# Mutating a minibinder against a Cdc24/Scd1 N-terminal domain-containing protein

The target was a Cdc24/Scd1 N-terminal domain-containing protein from Dendrothele bispora.

Target sequence: MTSVANNTLDQATSTSLHEECSLLRSCLLRIRGFSKYFQLVSNDSHQSTDPVTELWDLFSCGISLCYIFDQLPESEGFKKINNSEFNKNQHESNLDRQKIHGIALFAMQIRSDRVAEKIPEREFFTVTDLWDRGSTDGFVKVVKTVKAIVNHLPPEAFEDAPSSSPPSSPNLVSYDS

Starting binder sequence: MKIILRYERPVDEDSDEEVEEKSLEIRVDGPNAEMIAEVIAEAFEDRYGPDGRIVSVEYVEED

The two are predicted to dock like this:
Amino acid sequence: MTSVANNTLDQATSTSLHEECSLLRSCLLRIRGFSKYFQLVSNDSHQSTDPVTELWDLFSCGISLCYIFDQLPESEGFKKINNSEFNKNQHESNLDRQKIHGIALFAMQIRSDRVAEKIPEREFFTVTDLWDRGSTDGFVKVVKTVKAIVNHLPPEAFEDAPSSSPPSSPNLVSYDS
Amino acid sequence: MKIILRYERPVDEDSDEEVEEKSLEIRVDGPNAEMIAEVIAEAFEDRYGPDGRIVSVEYVEED
């Protein structure tokens, strides 16, 4: 009962947030080492099949955003956030503060001159927009920024799945949108 | 209402010559505003330490 299942929807104005999140989810699952962050989100035992909610939960972890950024090629001058290095110096008694810390690191990193030069498609969001969930417009900016980063990742950042012809099921699995 | 946090930080940790000045908006009318502002300051200090600095904190009325 969703919108027409047309996987050639590349028109910006006709693509819904739900569809964009569904497509981005599929791309993120291909990033080497990233699936563990989806497992963390699904372990909250809410049966969410909504890709908007799922990605909102995922990006609100902070470390997931930082991991995605850190897959950018250092050979192009991108400096790693290394969120896990900074988390070693945090008190581990407050998970919410740890998550916000990671979101803040990501938000500051995408504002760098290097990122502006290489990935001008990024858009700025506030930590509040993501954490408080009070603004869909702010979340759309997060999605656009992550999509822009993913589109700039080198091929070695993705799982080794040559000739993915058999994954007709991936497009069938994502047809829910 | 929002806060504009302006800060300086090194462009490259390996080079001590270039700095960039950037800003962040922090909404003050959300339920977590104080905690978010505190953690942003902590994250900045953790990442940029003595080489970076917060230049100004300005309160701005939203239309």
């Amino acid at each position: 009962m969703t919108s027409v299942a047309n996987n050639t929807l590349d028109q910006a104005t006709s693509t819904s947030l739900h569809e964009e999140c569904s497509l981005l989810r599929s791309c993120l699952l291909r990033i080497r080492g990233f699936s563990k962050y989806f497992q963390l989100v699904s372990n909250d035992s809410h049966q969410s099949t909504d890709p908007v909610t799922e990605l909102w939960d995922l990006f609100s972890c902070g470390i997931s955003l930082c991991y995605i950024f850190d897959q950018l090629p250092e050979s192009e001058g991108f400096k790693k956030i290394n969120n896990s290095e900074f988390n070693k110096n945090q008190h581990e008694s407050n998970l919410d503060r740890q998550k916000i810390h990671g979101i803040a690191l990501f938000a500051m990193q995408i504002r760098s001159d290097r990122v502006a030069e290489k990935i001008p498609e990024r858009e700025f969001f506030t930590v509040t927009d993501l954490w408080d969930r009070g603004s869909t417009d702010g979340f759309v900016k997060v999605v656009k920024t992550v999509k822009a980063i993913v589109n700039h990742l080198p091929p070695e950042a993705f799982e080794d799945a040559p000739s993915s012809s058999p994954p007709s099921s991936p497009n069938l699995v994502s047809y829910d949108s | 209402m929002k806060i504009i946090l302006r800060y300086e930080r090194p462009v490259d940790e390996d080079s001590d010559e270039e700095v960039e000045e950037k800003s962040l908006e922090i909404r003050v009318d959300g339920p977590n505003a104080e905690m978010i502002a505190e953690v942003i300051a902590e994250a900045f200090e953790d990442r940029y330490g003595p080489d970076g600095r917060i230049v100004s904190v300005e309160y701005v009325e939203e239309d």

All structures and binding effects here were computed, and none was tested experimentally.

## Round 1: R9Q, E38V, V39M

Binder strand residue R9 hydrogen-bonded to the target's M108 backbone. On the binder helix, E38 formed a salt bridge with target R97, and V39 lay against R97, I100 and H101. The triple mutant ranked worse. Both polar links disappeared and M39 lost target H101, so any of the mutations could have been responsible.

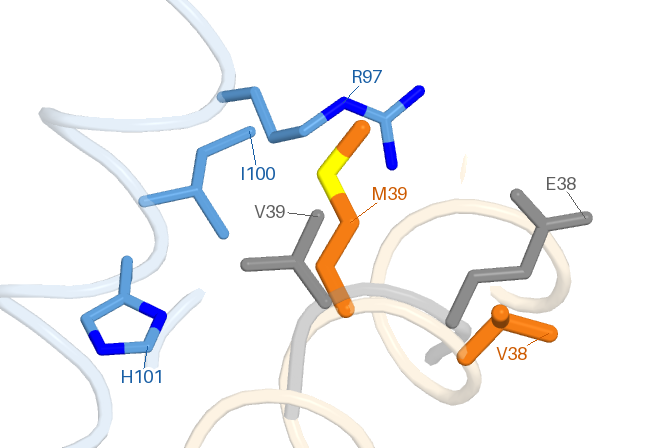
V39M and E38V near target R97, I100 and H101, with old side chains gray, new ones orange and target residues blue. These views use one predicted model apiece and draw its polar contacts as dashes; the discussion ignores those that don't recur across predictions.

## Round 2: E20K

Binder strand residue E20 touched target S112 and D113, hydrogen-bonding to the D113 backbone despite their like charges. Lysine underperformed in silico. Although its charge complemented target D113, it made no lasting contact, suggesting that glutamate's fit mattered more than the repulsion.

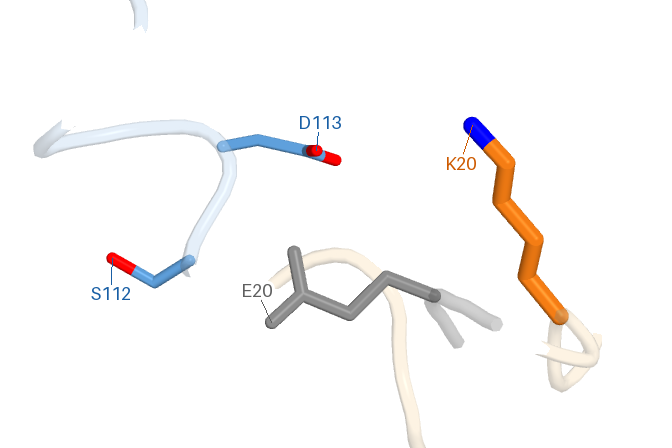
E20K with target S112 and D113.

## Round 3: I36S

Binder helix residue I36 nestled among target I100, V127, T128 and W131. Serine was predicted to weaken binding greatly. It only grazed this largely hydrophobic patch, probably being too small and polar to cover it.

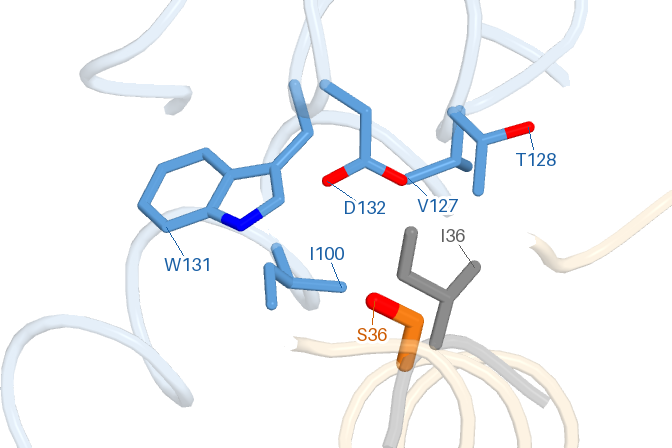
I36S with target I100, V127, T128, W131 and D132.

## Round 4: E20D, E38M, A43V

Binder E20 contacted target S112 and D113, E38 paired with target R97, and helix residue A43 met target H101 and L105. The variant was less likely to bind, by the model. V43 additionally reached target A104 and M108, but the shorter D20 lost its contacts and the uncharged M38 its salt bridge. The individual effects could not be separated.

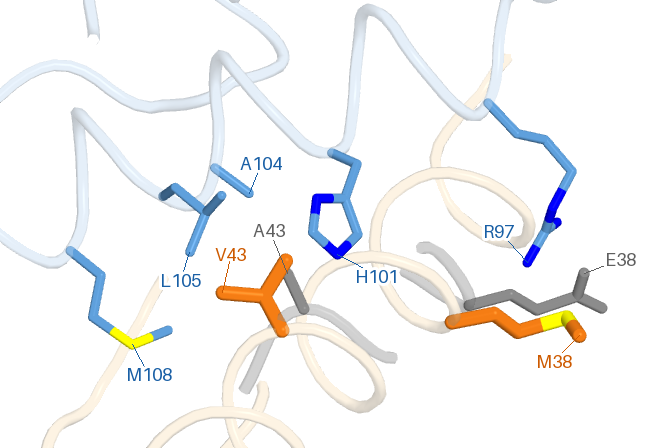
A43V and E38M with target R97, H101, A104, L105 and M108.

## Round 5: Y48S

Y48, on the binder helix, only brushed target M108 and Q109. The serine variant ranked far worse, and the model could not place it reliably on the target. Such light contacts did not explain the loss; the ring may have supported the binder's own fold.

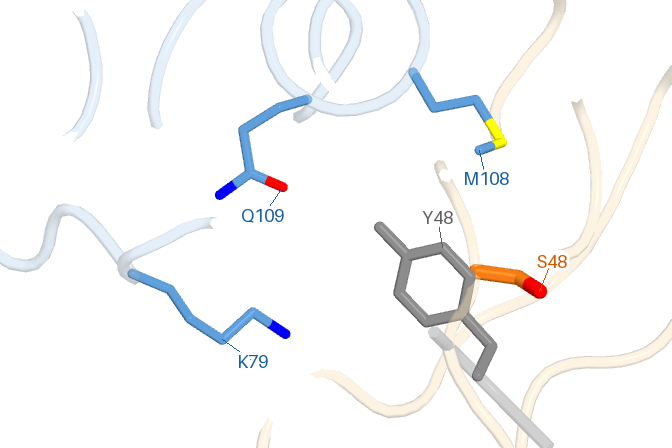
Y48S laid onto the earlier design's pose, with target K79, M108 and Q109.

## Round 6: V39I

Binder V39 rested against target R97, I100 and H101. Isoleucine outperformed it in silico, and this variant became the parent sequence. I39 kept the same partners, while binder I26 gained contact with target R111 and binder M35 lost R97 and I100. The extra carbon plausibly filled the site better while preserving valine's branching near the backbone.

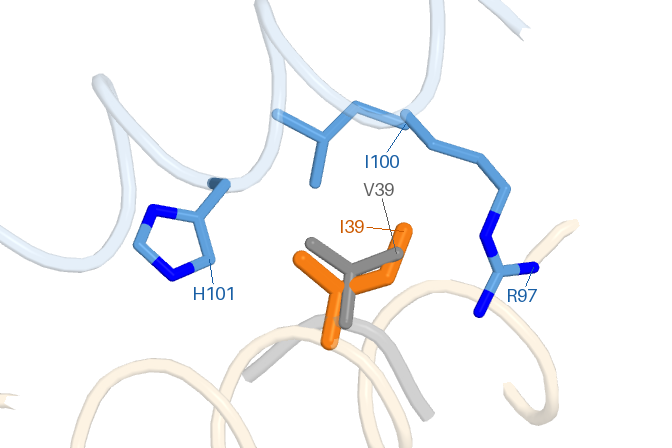
V39I with target R97, I100 and H101.

## Round 7: E42M, A43L, F44V

Along the binder helix, E42 now only skimmed target R97 and H101, A43 met H101 and L105, and F44 leaned on M108. Together the mutations were predicted to weaken binding sharply. The binder shifted: L43 added target A104, M42 made no stable contact and V44 hardly reached M108. Moving bulk between neighboring positions may have disturbed the helix's seating.

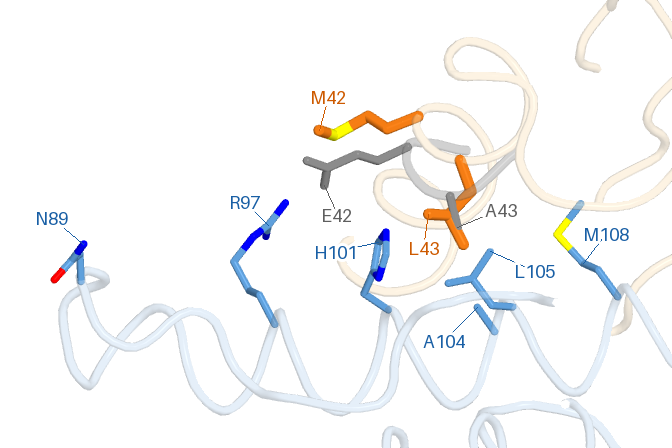
A43L and E42M with target R97, H101, A104, L105 and M108.

## Round 8: E25K, R27M, I36L

On the binder strand, E25 grazed target R111 and R27 touched T126; helix residue I36 contacted target I100, V127 and W131. The ranking was essentially unchanged, and the parent sequence stayed. K25 and M27 made only marginal contact. L36 kept isoleucine's partners and added target T128, consistent with one hydrophobic side chain standing in for another.

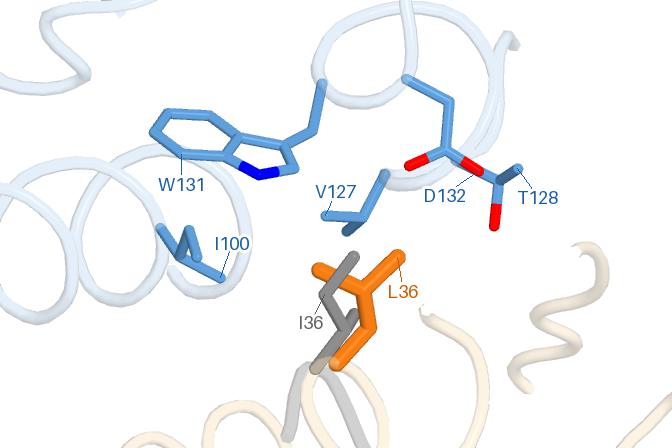
I36L with target I100, V127, T128, W131 and D132.

## Round 9: I40E

Binder helix residue I40 sat against target V127. With glutamate, the design was much less likely to bind, by the model. E40 still reached the valine, so the likely cost was burying a charge against a nonpolar surface.

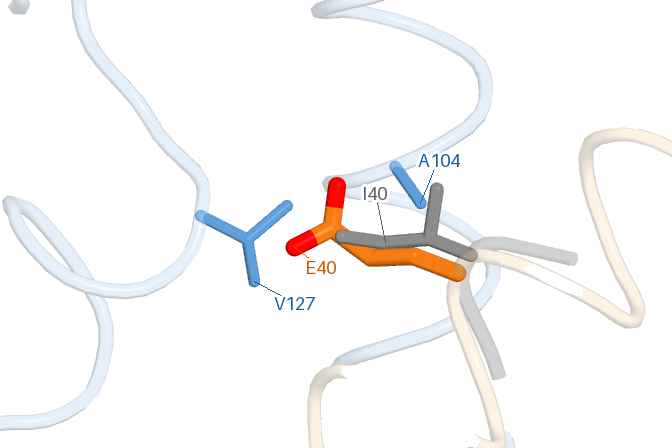
I40E with target A104 and V127.

## Round 10: E42D

Binder E42 lay at the fringe of target R97 and H101. Aspartate performed about equally in silico and was not kept. D42 formed a salt bridge with target R97 while binder E38 lost its own, an exchange that apparently canceled out.

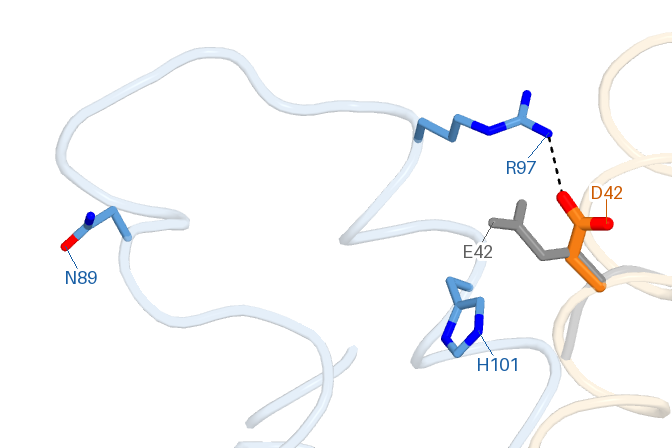
E42D with target N89, R97 and H101.

## Round 11: Y48H

In the current parent sequence, Y48 hydrogen-bonded to target S112. Histidine ranked far worse. It held no consistent target contact, and the hydrogen bonds from binder D46 and R47 to target H101 and Q109 vanished. As with serine, a smaller, more polar residue seemed unable to support this end of the helix.

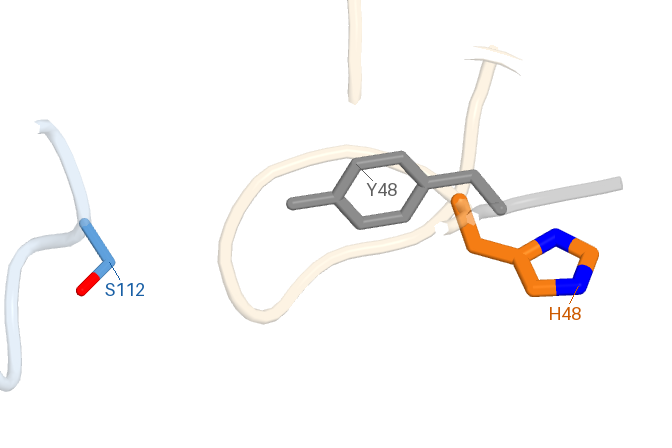
Y48H with target S112.

## Round 12: N32G

Binder loop residue N32 hydrogen-bonded to target D132. Glycine was predicted to weaken binding. The bond disappeared, the binder moved and its I36 lost target W131. Removing the side chain may have both released an anchor and loosened the loop.

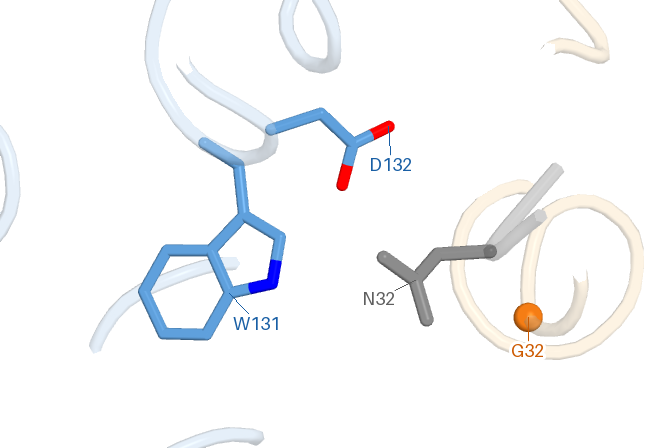
N32G with target W131 and D132.

## Round 13: I39L

Binder I39 contacted target R97, I100 and H101. Leucine underperformed in silico. It retained the first two partners but lost H101, as methionine had in round 1. Since leucine and isoleucine are equal in size, branching near the backbone probably made the difference.

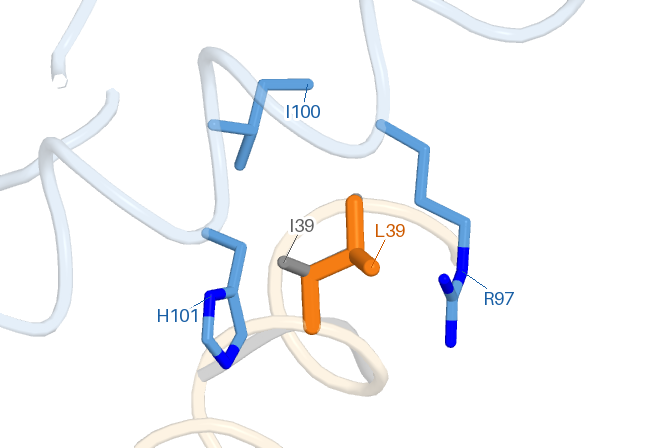
I39L with target R97, I100 and H101.

## Round 14: R47T

Binder helix residue R47 hydrogen-bonded to target Q109. The model judged the threonine variant less likely to bind. T47 touched target M108 but gave up the Q109 bond, and was perhaps too short to span this surface.

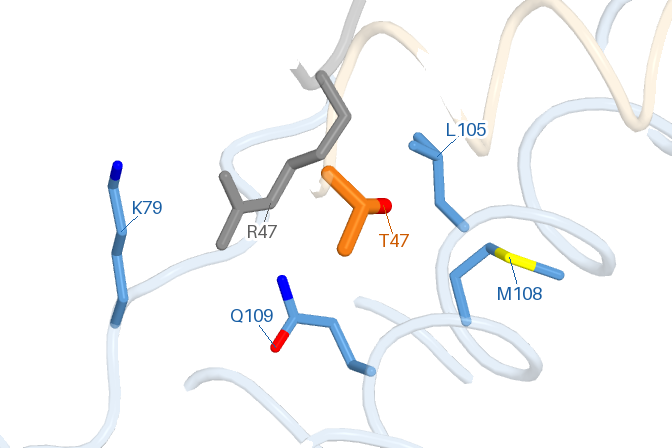
R47T with target K79, L105, M108 and Q109.

## Round 15: G30H

G30, in a binder loop, scarcely reached target D132. Histidine ranked worse, even though it contacted target T128 and hydrogen-bonded to D132. Meanwhile, binder I36 lost target W131 and binder E38 lost its bridge to R97. The loop may have needed glycine's flexibility to seat the adjoining helix.

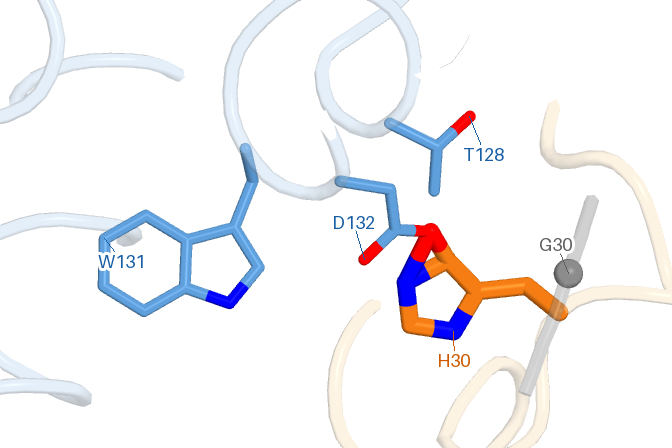
G30H with target T128, W131 and D132.

## Round 16: I26M, I36Y, R47F

Binder strand residue I26 touched target R111 and T126, I36 met target I100, V127 and W131, and R47 bonded to target Q109. The combination was predicted to strengthen binding and became the parent sequence.

M26 lay against target A107, M108 and R111. Y36 kept the hydrophobic patch, added target T128 and hydrogen-bonded to D132, while binder N32 lost that bond. F47 spread across target K79, L105, M108 and Q109. New salt bridges joined binder E13 to target R114 and binder D51 to target K79. Broader nonpolar coverage probably helped, but no mutation could be credited alone.

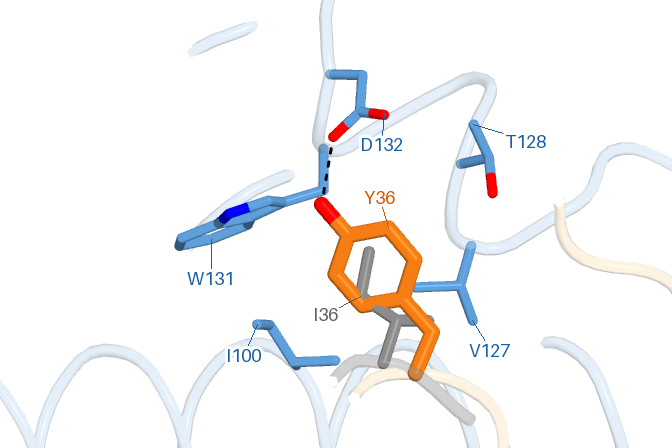
I36Y with target I100, V127, T128, W131 and D132.

## Round 17: A43L

Binder A43 faced target H101 and L105. Leucine, now tried alone, underperformed in silico. It added target A104 and M108, but binder I40, D46 and F47 lost their links to target V127, H101 and K79, respectively. Extra bulk likely wedged the helix away, in keeping with rounds 4 and 7.

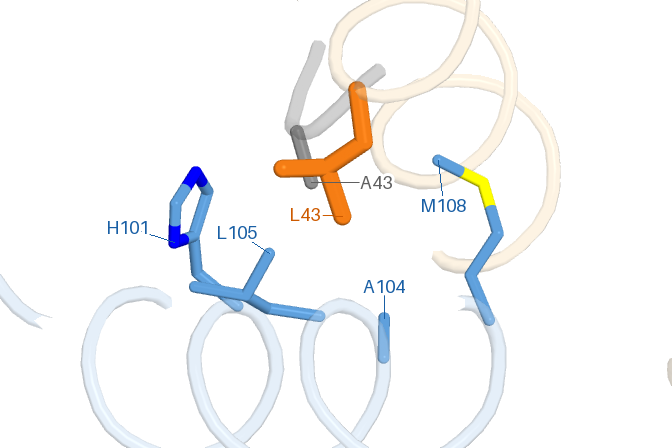
A43L with target H101, A104, L105 and M108.

## Round 18: F44W

Binder F44 pressed against target M108. Tryptophan made the design far less likely to bind, by the model. W44 still touched M108, but binder M26 no longer did, and the salt bridges from binder R9 and E13 to target D113 and R114 disappeared. The larger ring probably crowded its neighbors.

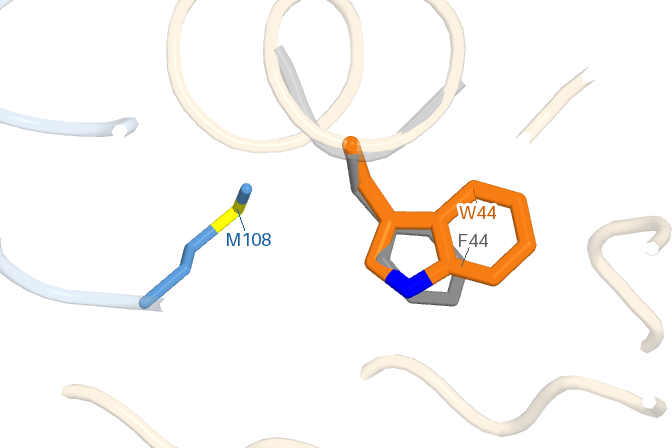
F44W with target M108.

## What the predictions favored

The best design came from round 16. It carried I26M, I36Y, V39I and R47F, ranked better than the start and had a confidently predicted interface.

Final binder sequence: MKIILRYERPVDEDSDEEVEEKSLEMRVDGPNAEMYAEIIAEAFEDFYGPDGRIVSVEYVEED

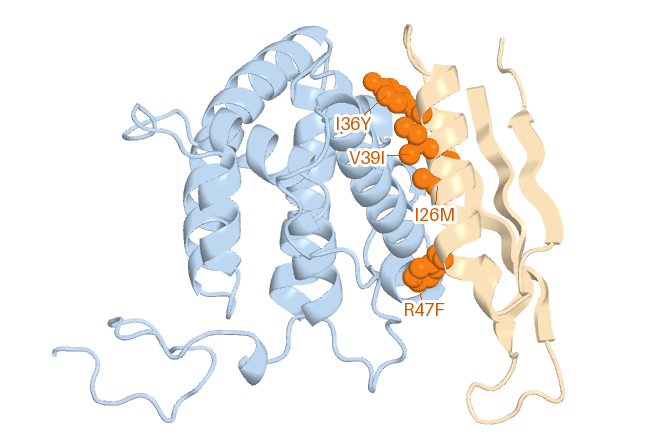
The final complex, with the target pale blue, the binder pale orange and side chains that differ from the start as orange spheres.

The predictions favored a closely fitted hydrophobic face on the binder helix. Position 36 needed a sizable residue over target I100, V127 and W131, with tyrosine also bonding to D132. Isoleucine suited position 39 against target R97, I100 and H101, and position 40 against V127. Position 43 did best as a small alanine facing target H101 and L105. Binder F44, M26 and F47 gathered around target M108, though the last two were only tested alongside Y36.

Polar links bordered this face in the final model: binder E38 and E42 with target R97, D46 with H101, D51 with K79, E13 with R114, and R9 and K22 with D113.

The model favored keeping binder E20, G30, N32 and Y48, however modest their contacts looked. It disfavored small polar residues at 36 or 47, leucine at 39, a charge at 40 and extra bulk at 43 or 44, where reaching more of the target or adding a larger ring came at the expense of neighboring contacts.